Side-chain replacements in a nanobody against a DUF4440 protein

The target is a DUF4440 domain-containing protein from Cytophagales: MKNVLIGFFLLLGSYASAQTDQQEINEQVWKPFTKAIMSQDVAAFVGVHSKELIRAERNDKRVLSLEEYKKRMEKGWPAWKESIQKKEIRYVFELRFLERISNGTLAYEVGYFKNESTQLNGEKEIYYGQFQVALRKENGLWKILVDADFNENNTITAKEFLAARPLE

The starting binder is a nanobody, numbered sequentially rather than by an antibody scheme: QVQLQESGGGSVQAGGSLRLSCVASGSISSIIEMDWYRQAPGKQRELVAGIRRTGSTIYGDFVKGRFTISRDNAKNTVYLQMDSLKPEDTAVYYCAALLRDGRTGYEYYWGHGTQVTVSS

Co-folded model of the target and the binder:
Amino acid sequence: MKNVLIGFFLLLGSYASAQTDQQEINEQVWKPFTKAIMSQDVAAFVGVHSKELIRAERNDKRVLSLEEYKKRMEKGWPAWKESIQKKEIRYVFELRFLERISNGTLAYEVGYFKNESTQLNGEKEIYYGQFQVALRKENGLWKILVDADFNENNTITAKEFLAARPLE
Amino acid sequence: QVQLQESGGGSVQAGGSLRLSCVASGSISSIIEMDWYRQAPGKQRELVAGIRRTGSTIYGDFVKGRFTISRDNAKNTVYLQMDSLKPEDTAVYYCAALLRDGRTGYEYYWGHGTQVTVSS
């Protein structure tokens, strides 16, 4: 009886900790991340990443540090922002989740992302990918430590994307 | 790393025509759209025309059917056919390319520009 009660209590504690982690990661990382991309705000985007970031762009077999990633965005995002505004493009970036695991200080998350641009004439361009991210709590805040993605050879469908769990 | 080189600018009388060309070189496989912009002295830069990789086009409102954008994929070249030119079309015309490199690699590259002068 005591061993069963102890095991049950530990299970409940792990469940509550994982839910707390997911809510913290949503508010501290993914919502600011999504907002920063949709507003082309490089500083806000960089801010959700660890200074020790490993960015892996698997389709291009390219690995970047945070500083290299930041410099690339500083070069291109201001002009991209101007283009969106002048062409009246509606740009949407969305994440959905397949797997989220954590232990209170480390997390590993897999999901899909969607880039969608809608032109004034209603024409859409959509790009899907799968992300694989490790996160670490640093000084009480979650940060992206490893961020890998690829497009699965362009085989991700709208149905598969919508079946994944939304960002809450 | 994309380089863009414009050509075909020059002087023409009102009602005349010019054809601008823009050749793209370098890492061109990531280009999703090529555009023409123009800027007159003291004015903000404005979109003239754009053509997507799919062939879909957009035009600035002031064009009113006078200009046509087109592309030759084999030569990595975009053209702007400019007909019924007006003095108000006098500007430096810039080629621009929008690249998408994965999830977050949205970059814009610009050419050096070519002068178009339309006299009355």

The target site spans helices and strands. It offers an aromatic pocket around Phe93 and Phe113, flanked by Asp147 and Asp149, and a helical face bearing Trp77, Trp80 and Lys87. All structures and binding outcomes here are predictions, untested by experiment. Every replacement is in the binder and is judged against the baseline, the best design so far.

The first trial replaces Arg103 with Val and Tyr106 with Pro in CDR3, which is predicted to loosen binding. Valine still packs in the aromatic pocket but cannot keep arginine's salt bridges to target Asp147 and Asp149. Proline retains contact with target Trp80, while binder Thr104 loses its hydrogen bond to target Tyr69. Either replacement could be responsible.

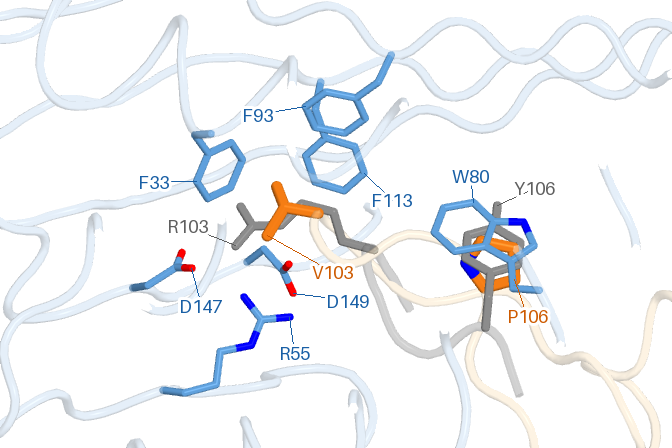
Arg103 to Val and Tyr106 to Pro near target Phe93, Phe113 and Trp80, with old side chains gray, new ones orange and target residues blue. In every panel, a dashed line is a polar contact in that particular model; the text counts only contacts that most of the models share.

Calculations indicate that Ser56 to Asp, in CDR2, with Tyr106 to Asn disfavors complex formation. The serine donated a hydrogen bond to target Glu123, and the tyrosine lay against target Trp80. No reliable pose emerges, so new contacts cannot explain the result.

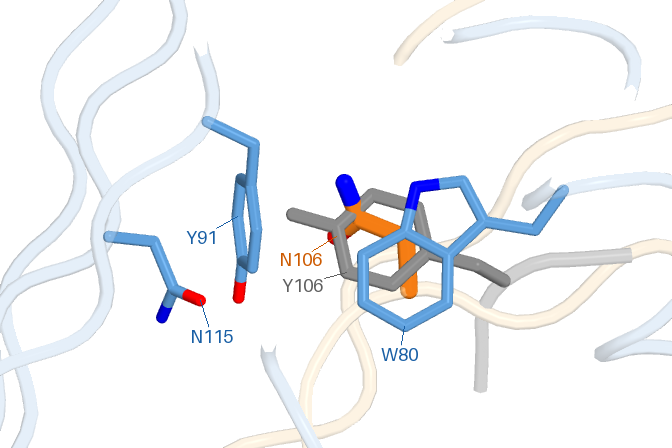
Tyr106 to Asn, with target Trp80, Tyr91 and Asn115.

Thr54 to Ala, Ile58 to Asp, Asp101 to Val and Thr104 to Ser together seem favorable to predicted binding. Ala54 gains a backbone hydrogen bond to target Glu125, and Asp58 puts an acid against target Lys87. Val101 gives up salt bridges to target Arg62 and Arg72 but removes a negative charge beside target Glu57 and Asp60. Ser104 keeps the backbone bond to target Trp77 and now touches Ile37. Better charge matching may help, though no replacement is isolated. All four enter the baseline.

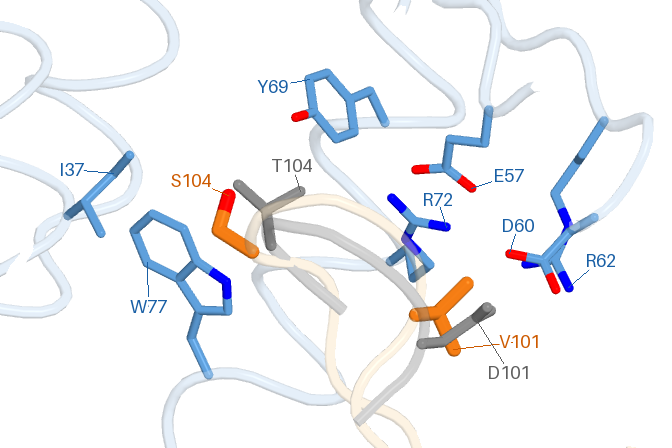
Thr104 to Ser and Asp101 to Val, with target Ile37, Glu57, Asp60, Arg62, Arg72 and Trp77.

On the next prediction, Ile32 to Thr, Arg100 to Asn, Tyr106 to Ala and Glu107 to Trp would make binding weaker. Trp107 adds packing but forfeits a salt bridge to target Arg62, and Ala106 no longer reaches target Gly76 or Trp77. Thr32 meets target Tyr127 and Asn100 bonds to target Asn115, but the pose shifts and binder Glu33 loses its bond to target Ser83.

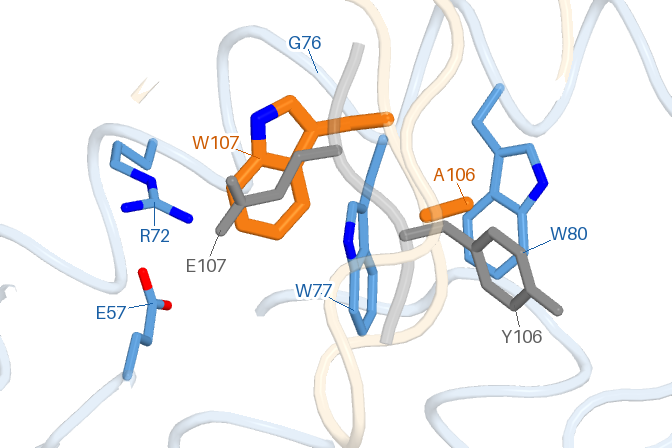
Tyr106 to Ala and Glu107 to Trp near target Arg72, Trp77 and Trp80, with the old binder laid onto the new pose.

It would seem that Arg103 to Lys with Tyr108 to Lys leaves predicted affinity higher. Lys103 keeps both salt bridges and adds target Phe131 to its aromatic neighbors, while Lys108 largely withdraws from target Ala79. The slimmer lysine may fit the pocket better than arginine, although the credit is shared. Both replacements are carried forward.

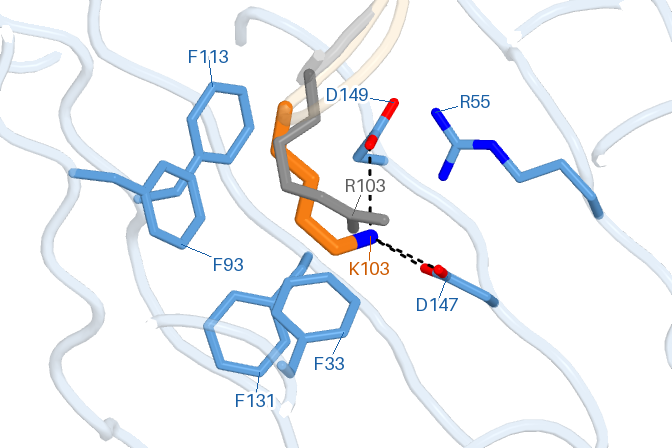
Arg103 to Lys among target Phe33, Phe93, Phe113, Phe131, Asp147 and Asp149.

The binder bearing Gly50 to Tyr and Glu107 to Asp underperforms the baseline in the model. The shorter acid retains salt bridges to target Arg62 and Arg72 but loses its packing on Arg72. Tyr50 settles against target Lys87, perhaps displacing binder Asp58, whose salt bridge there disappears.

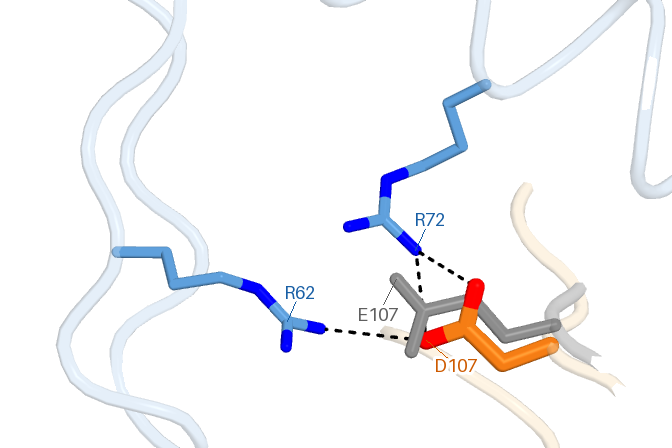
Glu107 to Asp, with target Arg62 and Arg72.

Built into the baseline, Ala54 to Leu, Ser56 to Ala, Lys103 to Thr and Ser104 to Val are predicted to preserve binding. Thr103 trades the salt bridges for a hydrogen bond to target Asp149. Val104 loses a bond to target Tyr69 but adds packing on Trp77 and Phe93, while Leu54 and Ala56 gain backbone bonds to target Gln119. Gains plausibly offset losses, and the baseline stays.

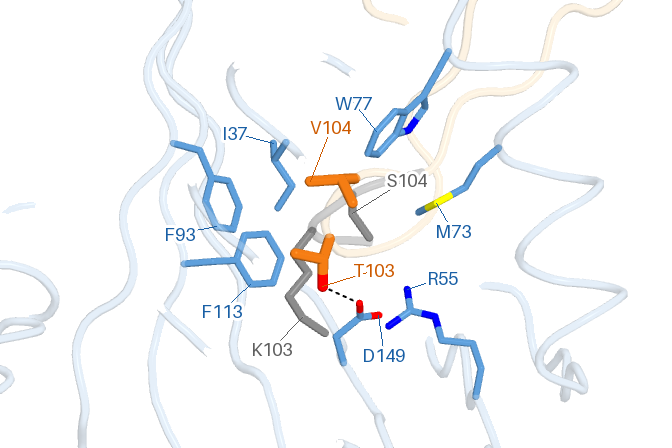
Lys103 to Thr and Ser104 to Val, with target Ile37, Trp77, Phe93, Phe113 and Asp149.

Calculations indicate that Glu33 to Lys, Gly50 to Asp, Arg52 to Ala and Ser104 to Gly strongly disfavor complex formation. In CDR1, Lys33 loses the acid's hold on target Ser83 and Lys87. Ala52 cannot reproduce arginine's bonds to target Ser83, Ser117 and Glu125, and Gly104 only grazes its pocket. Asp50 pairs with target Lys87, apparently too little compensation.

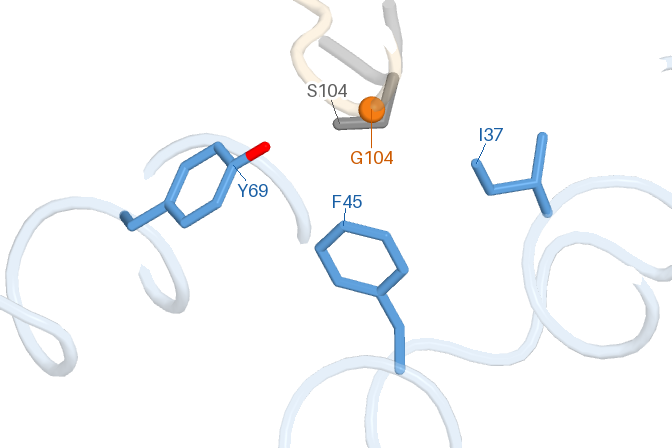
Ser104 to Gly, with target Ile37, Phe45 and Tyr69.

Gly50 to Ile, Asp58 to Arg, Arg100 to Lys and Tyr106 to Leu seem unfavorable to predicted binding. Neither Ile50 nor Arg58 holds a lasting contact, and target Lys87 loses its salt bridges to both binder 33 and 58, possibly through repulsion by the new arginine. Lys100 leaves target Tyr127, and Leu106 leaves target Gly76.

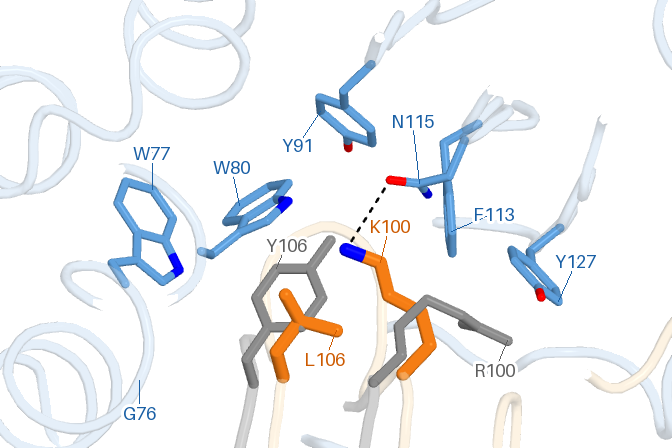
Tyr106 to Leu and Arg100 to Lys, with target Gly76, Trp80, Asn115 and Tyr127.

On this prediction, Glu33 to Tyr with Lys103 to Ala would make binding weaker. Tyr33 rests on target Ser83 without pairing with Lys87. Ala103 keeps its backbone bonds but reaches neither target Phe33 nor Phe131 and forms no salt bridges. Removing charge pairs at two separate patches probably adds up.

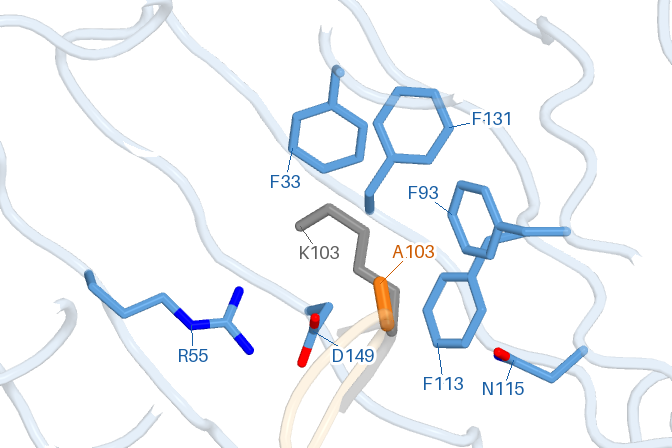
Lys103 to Ala, with target Phe33, Phe93, Phe113, Phe131 and Asp149.

It would seem that Arg53 to Tyr with Asp58 to Pro leaves predicted affinity where it was. Tyr53 loses hydrogen bonds to target Glu125 and Tyr127, and Pro58 touches target Lys87 without a salt bridge. These bonds appear dispensable here, for reasons the contacts do not reveal. The baseline is unchanged.

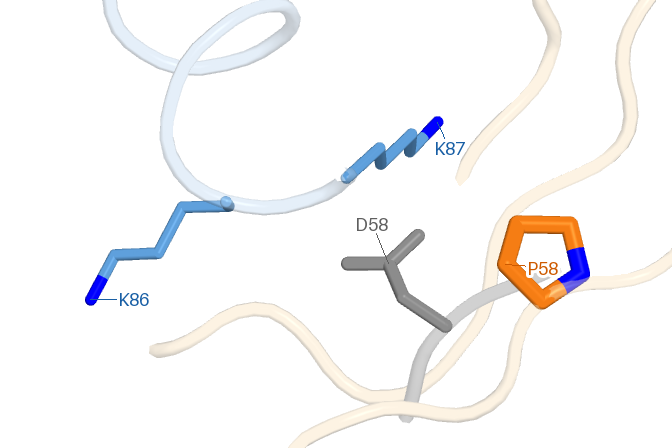
Asp58 to Pro, with target Lys86 and Lys87.

The binder bearing Arg52 to Tyr, Arg100 to Phe, Lys103 to His and Ser104 to Ile falls far below the baseline in the model. Tyr52 exchanges a broad network for contact with target Gln119. Phe100 and His103 pack extensively, but histidine makes no salt bridges, and Ile104 loses the hydrogen bonds to target Tyr69 and Trp77. Added bulk seems a poor substitute for these polar links.

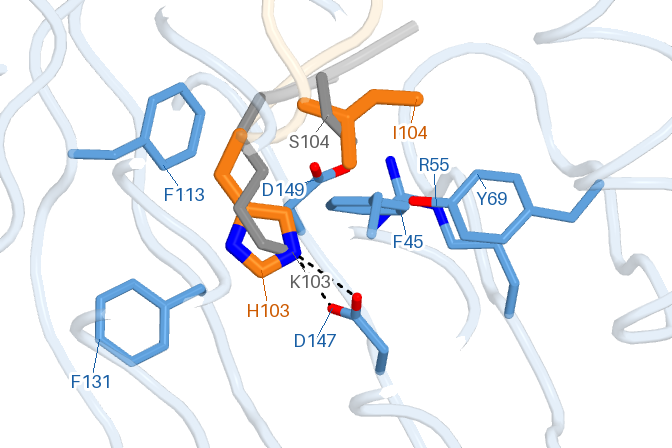
Lys103 to His and Ser104 to Ile, with target Phe45, Arg55, Tyr69, Asp147 and Asp149.

Introducing Gly50 to Asp, Ser56 to Gln, Arg100 to Ile and Tyr106 to Arg is predicted to preserve binding. Asp50 takes over the salt bridge to target Lys87 from binder Asp58. Gln56 and Ile100 keep their predecessors' packing, and Arg106 lies along target Trp77 and Trp80 while bonding to Tyr91 and Asn115. These look like equivalent solutions, and none is adopted.

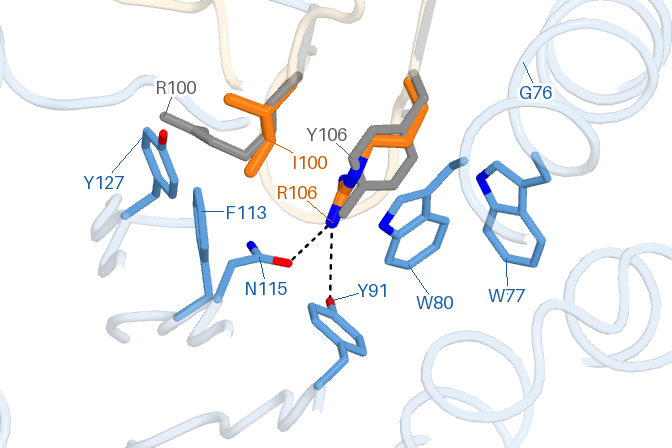
Tyr106 to Arg and Arg100 to Ile, with target Trp77, Trp80, Tyr91, Asn115 and Tyr127.

Calculations indicate that Ile32 to Thr, Arg100 to Thr, Ser104 to Tyr and Tyr106 to Arg strongly disfavor complex formation. Thr32 leaves target Tyr127, Thr100 leaves target Asn115, and Arg106 now contacts only target Trp80. Tyr104 packs widely but lacks the backbone bond to target Trp77, suggesting that its ring pushes the loop out of position.

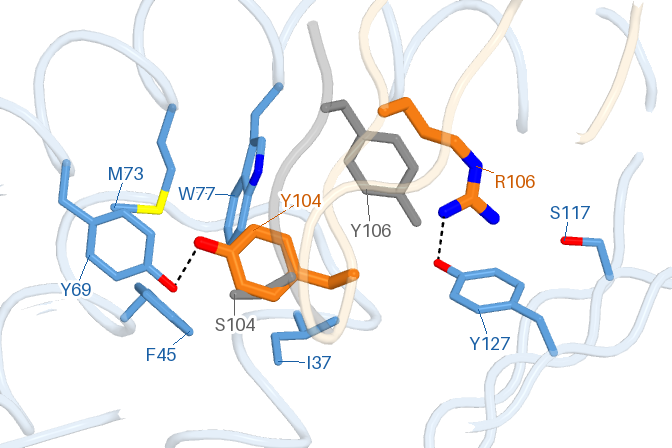
Ser104 to Tyr and Tyr106 to Arg, with target Ile37, Phe45, Tyr69 and Trp77.

Ser56 to Asp with Leu98 to Phe seems highly unfavorable to predicted binding. Asp56 moves from the serine's partner, target Gln119, to the like-charged Glu123, and Phe98 finds no stable partner. Binder Glu33 loses its bond to target Ser83, and Asp58 its salt bridge to target Lys87. Both designs with Asp56 fare worse, consistent with repulsion, though neither tests it alone.

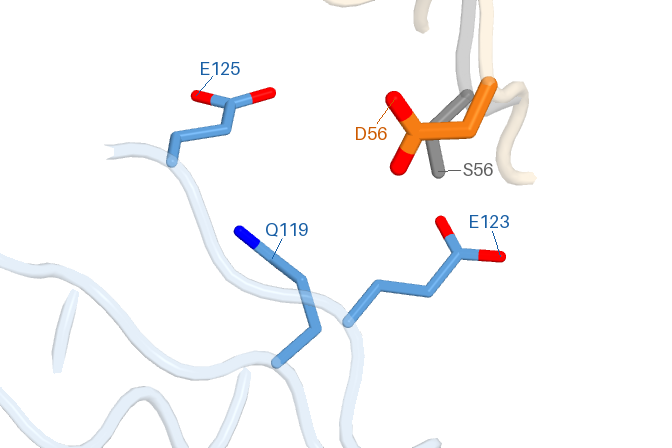
Ser56 to Asp near target Gln119, Glu123 and Glu125, with the old binder laid onto the new pose.

On this prediction, Glu33 to Asp with Gly102 to Asp would make binding weaker. Asp33 keeps the glutamate's contacts, so suspicion falls on Asp102. Where glycine made only glancing contact, it pairs with target Arg55 but crowds a negative charge among target Glu57, Asp60 and Asp149.

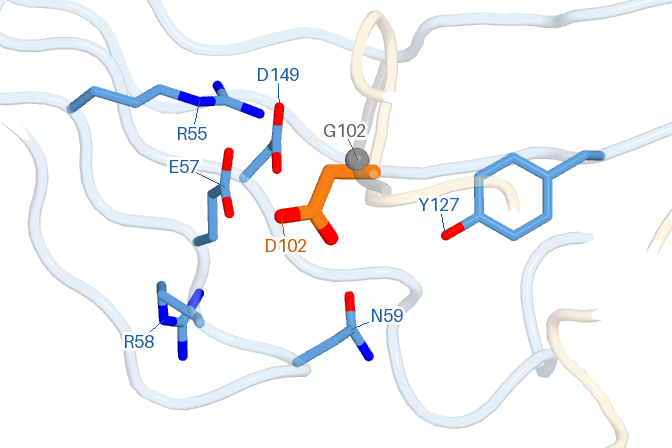
Gly102 to Asp, with target Arg55, Glu57 and Asp149.

The best design, predicted to bind far better than the start and with a confidently modelled interface, carries Ala54, Asp58, Val101, Lys103, Ser104 and Lys108: QVQLQESGGGSVQAGGSLRLSCVASGSISSIIEMDWYRQAPGKQRELVAGIRRAGSTDYGDFVKGRFTISRDNAKNTVYLQMDSLKPEDTAVYYCAALLRVGKSGYEKYWGHGTQVTVSS

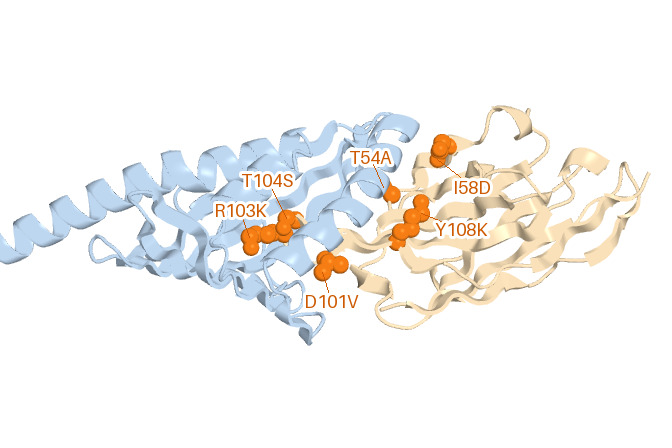
The final complex, with the target pale blue, the binder pale orange and side chains that differ from the start as orange spheres.

For this target, the predictions favor a CDR3 anchored at binder 103 and 104. Lysine at 103 combines aromatic packing with salt bridges to target Asp147 and Asp149, although threonine is tolerated alongside other changes. Position 104 appears to need a modest side chain, such as serine or valine, that preserves the backbone bond to target Trp77. Tyr106 covers target Trp80, and Glu107 pairs with target Arg62 and Arg72.

In the other loops, the predictions favor an acid at binder 33 facing target Lys87, and arginine at 52 spanning target Ser83, Ser117 and Glu125. Positions 53, 54 and 100 are more permissive. The features to avoid, mostly inferred from combined replacements, are acids at 56 or 102, positive charges facing target Lys87, and glycine or bulky side chains at 104.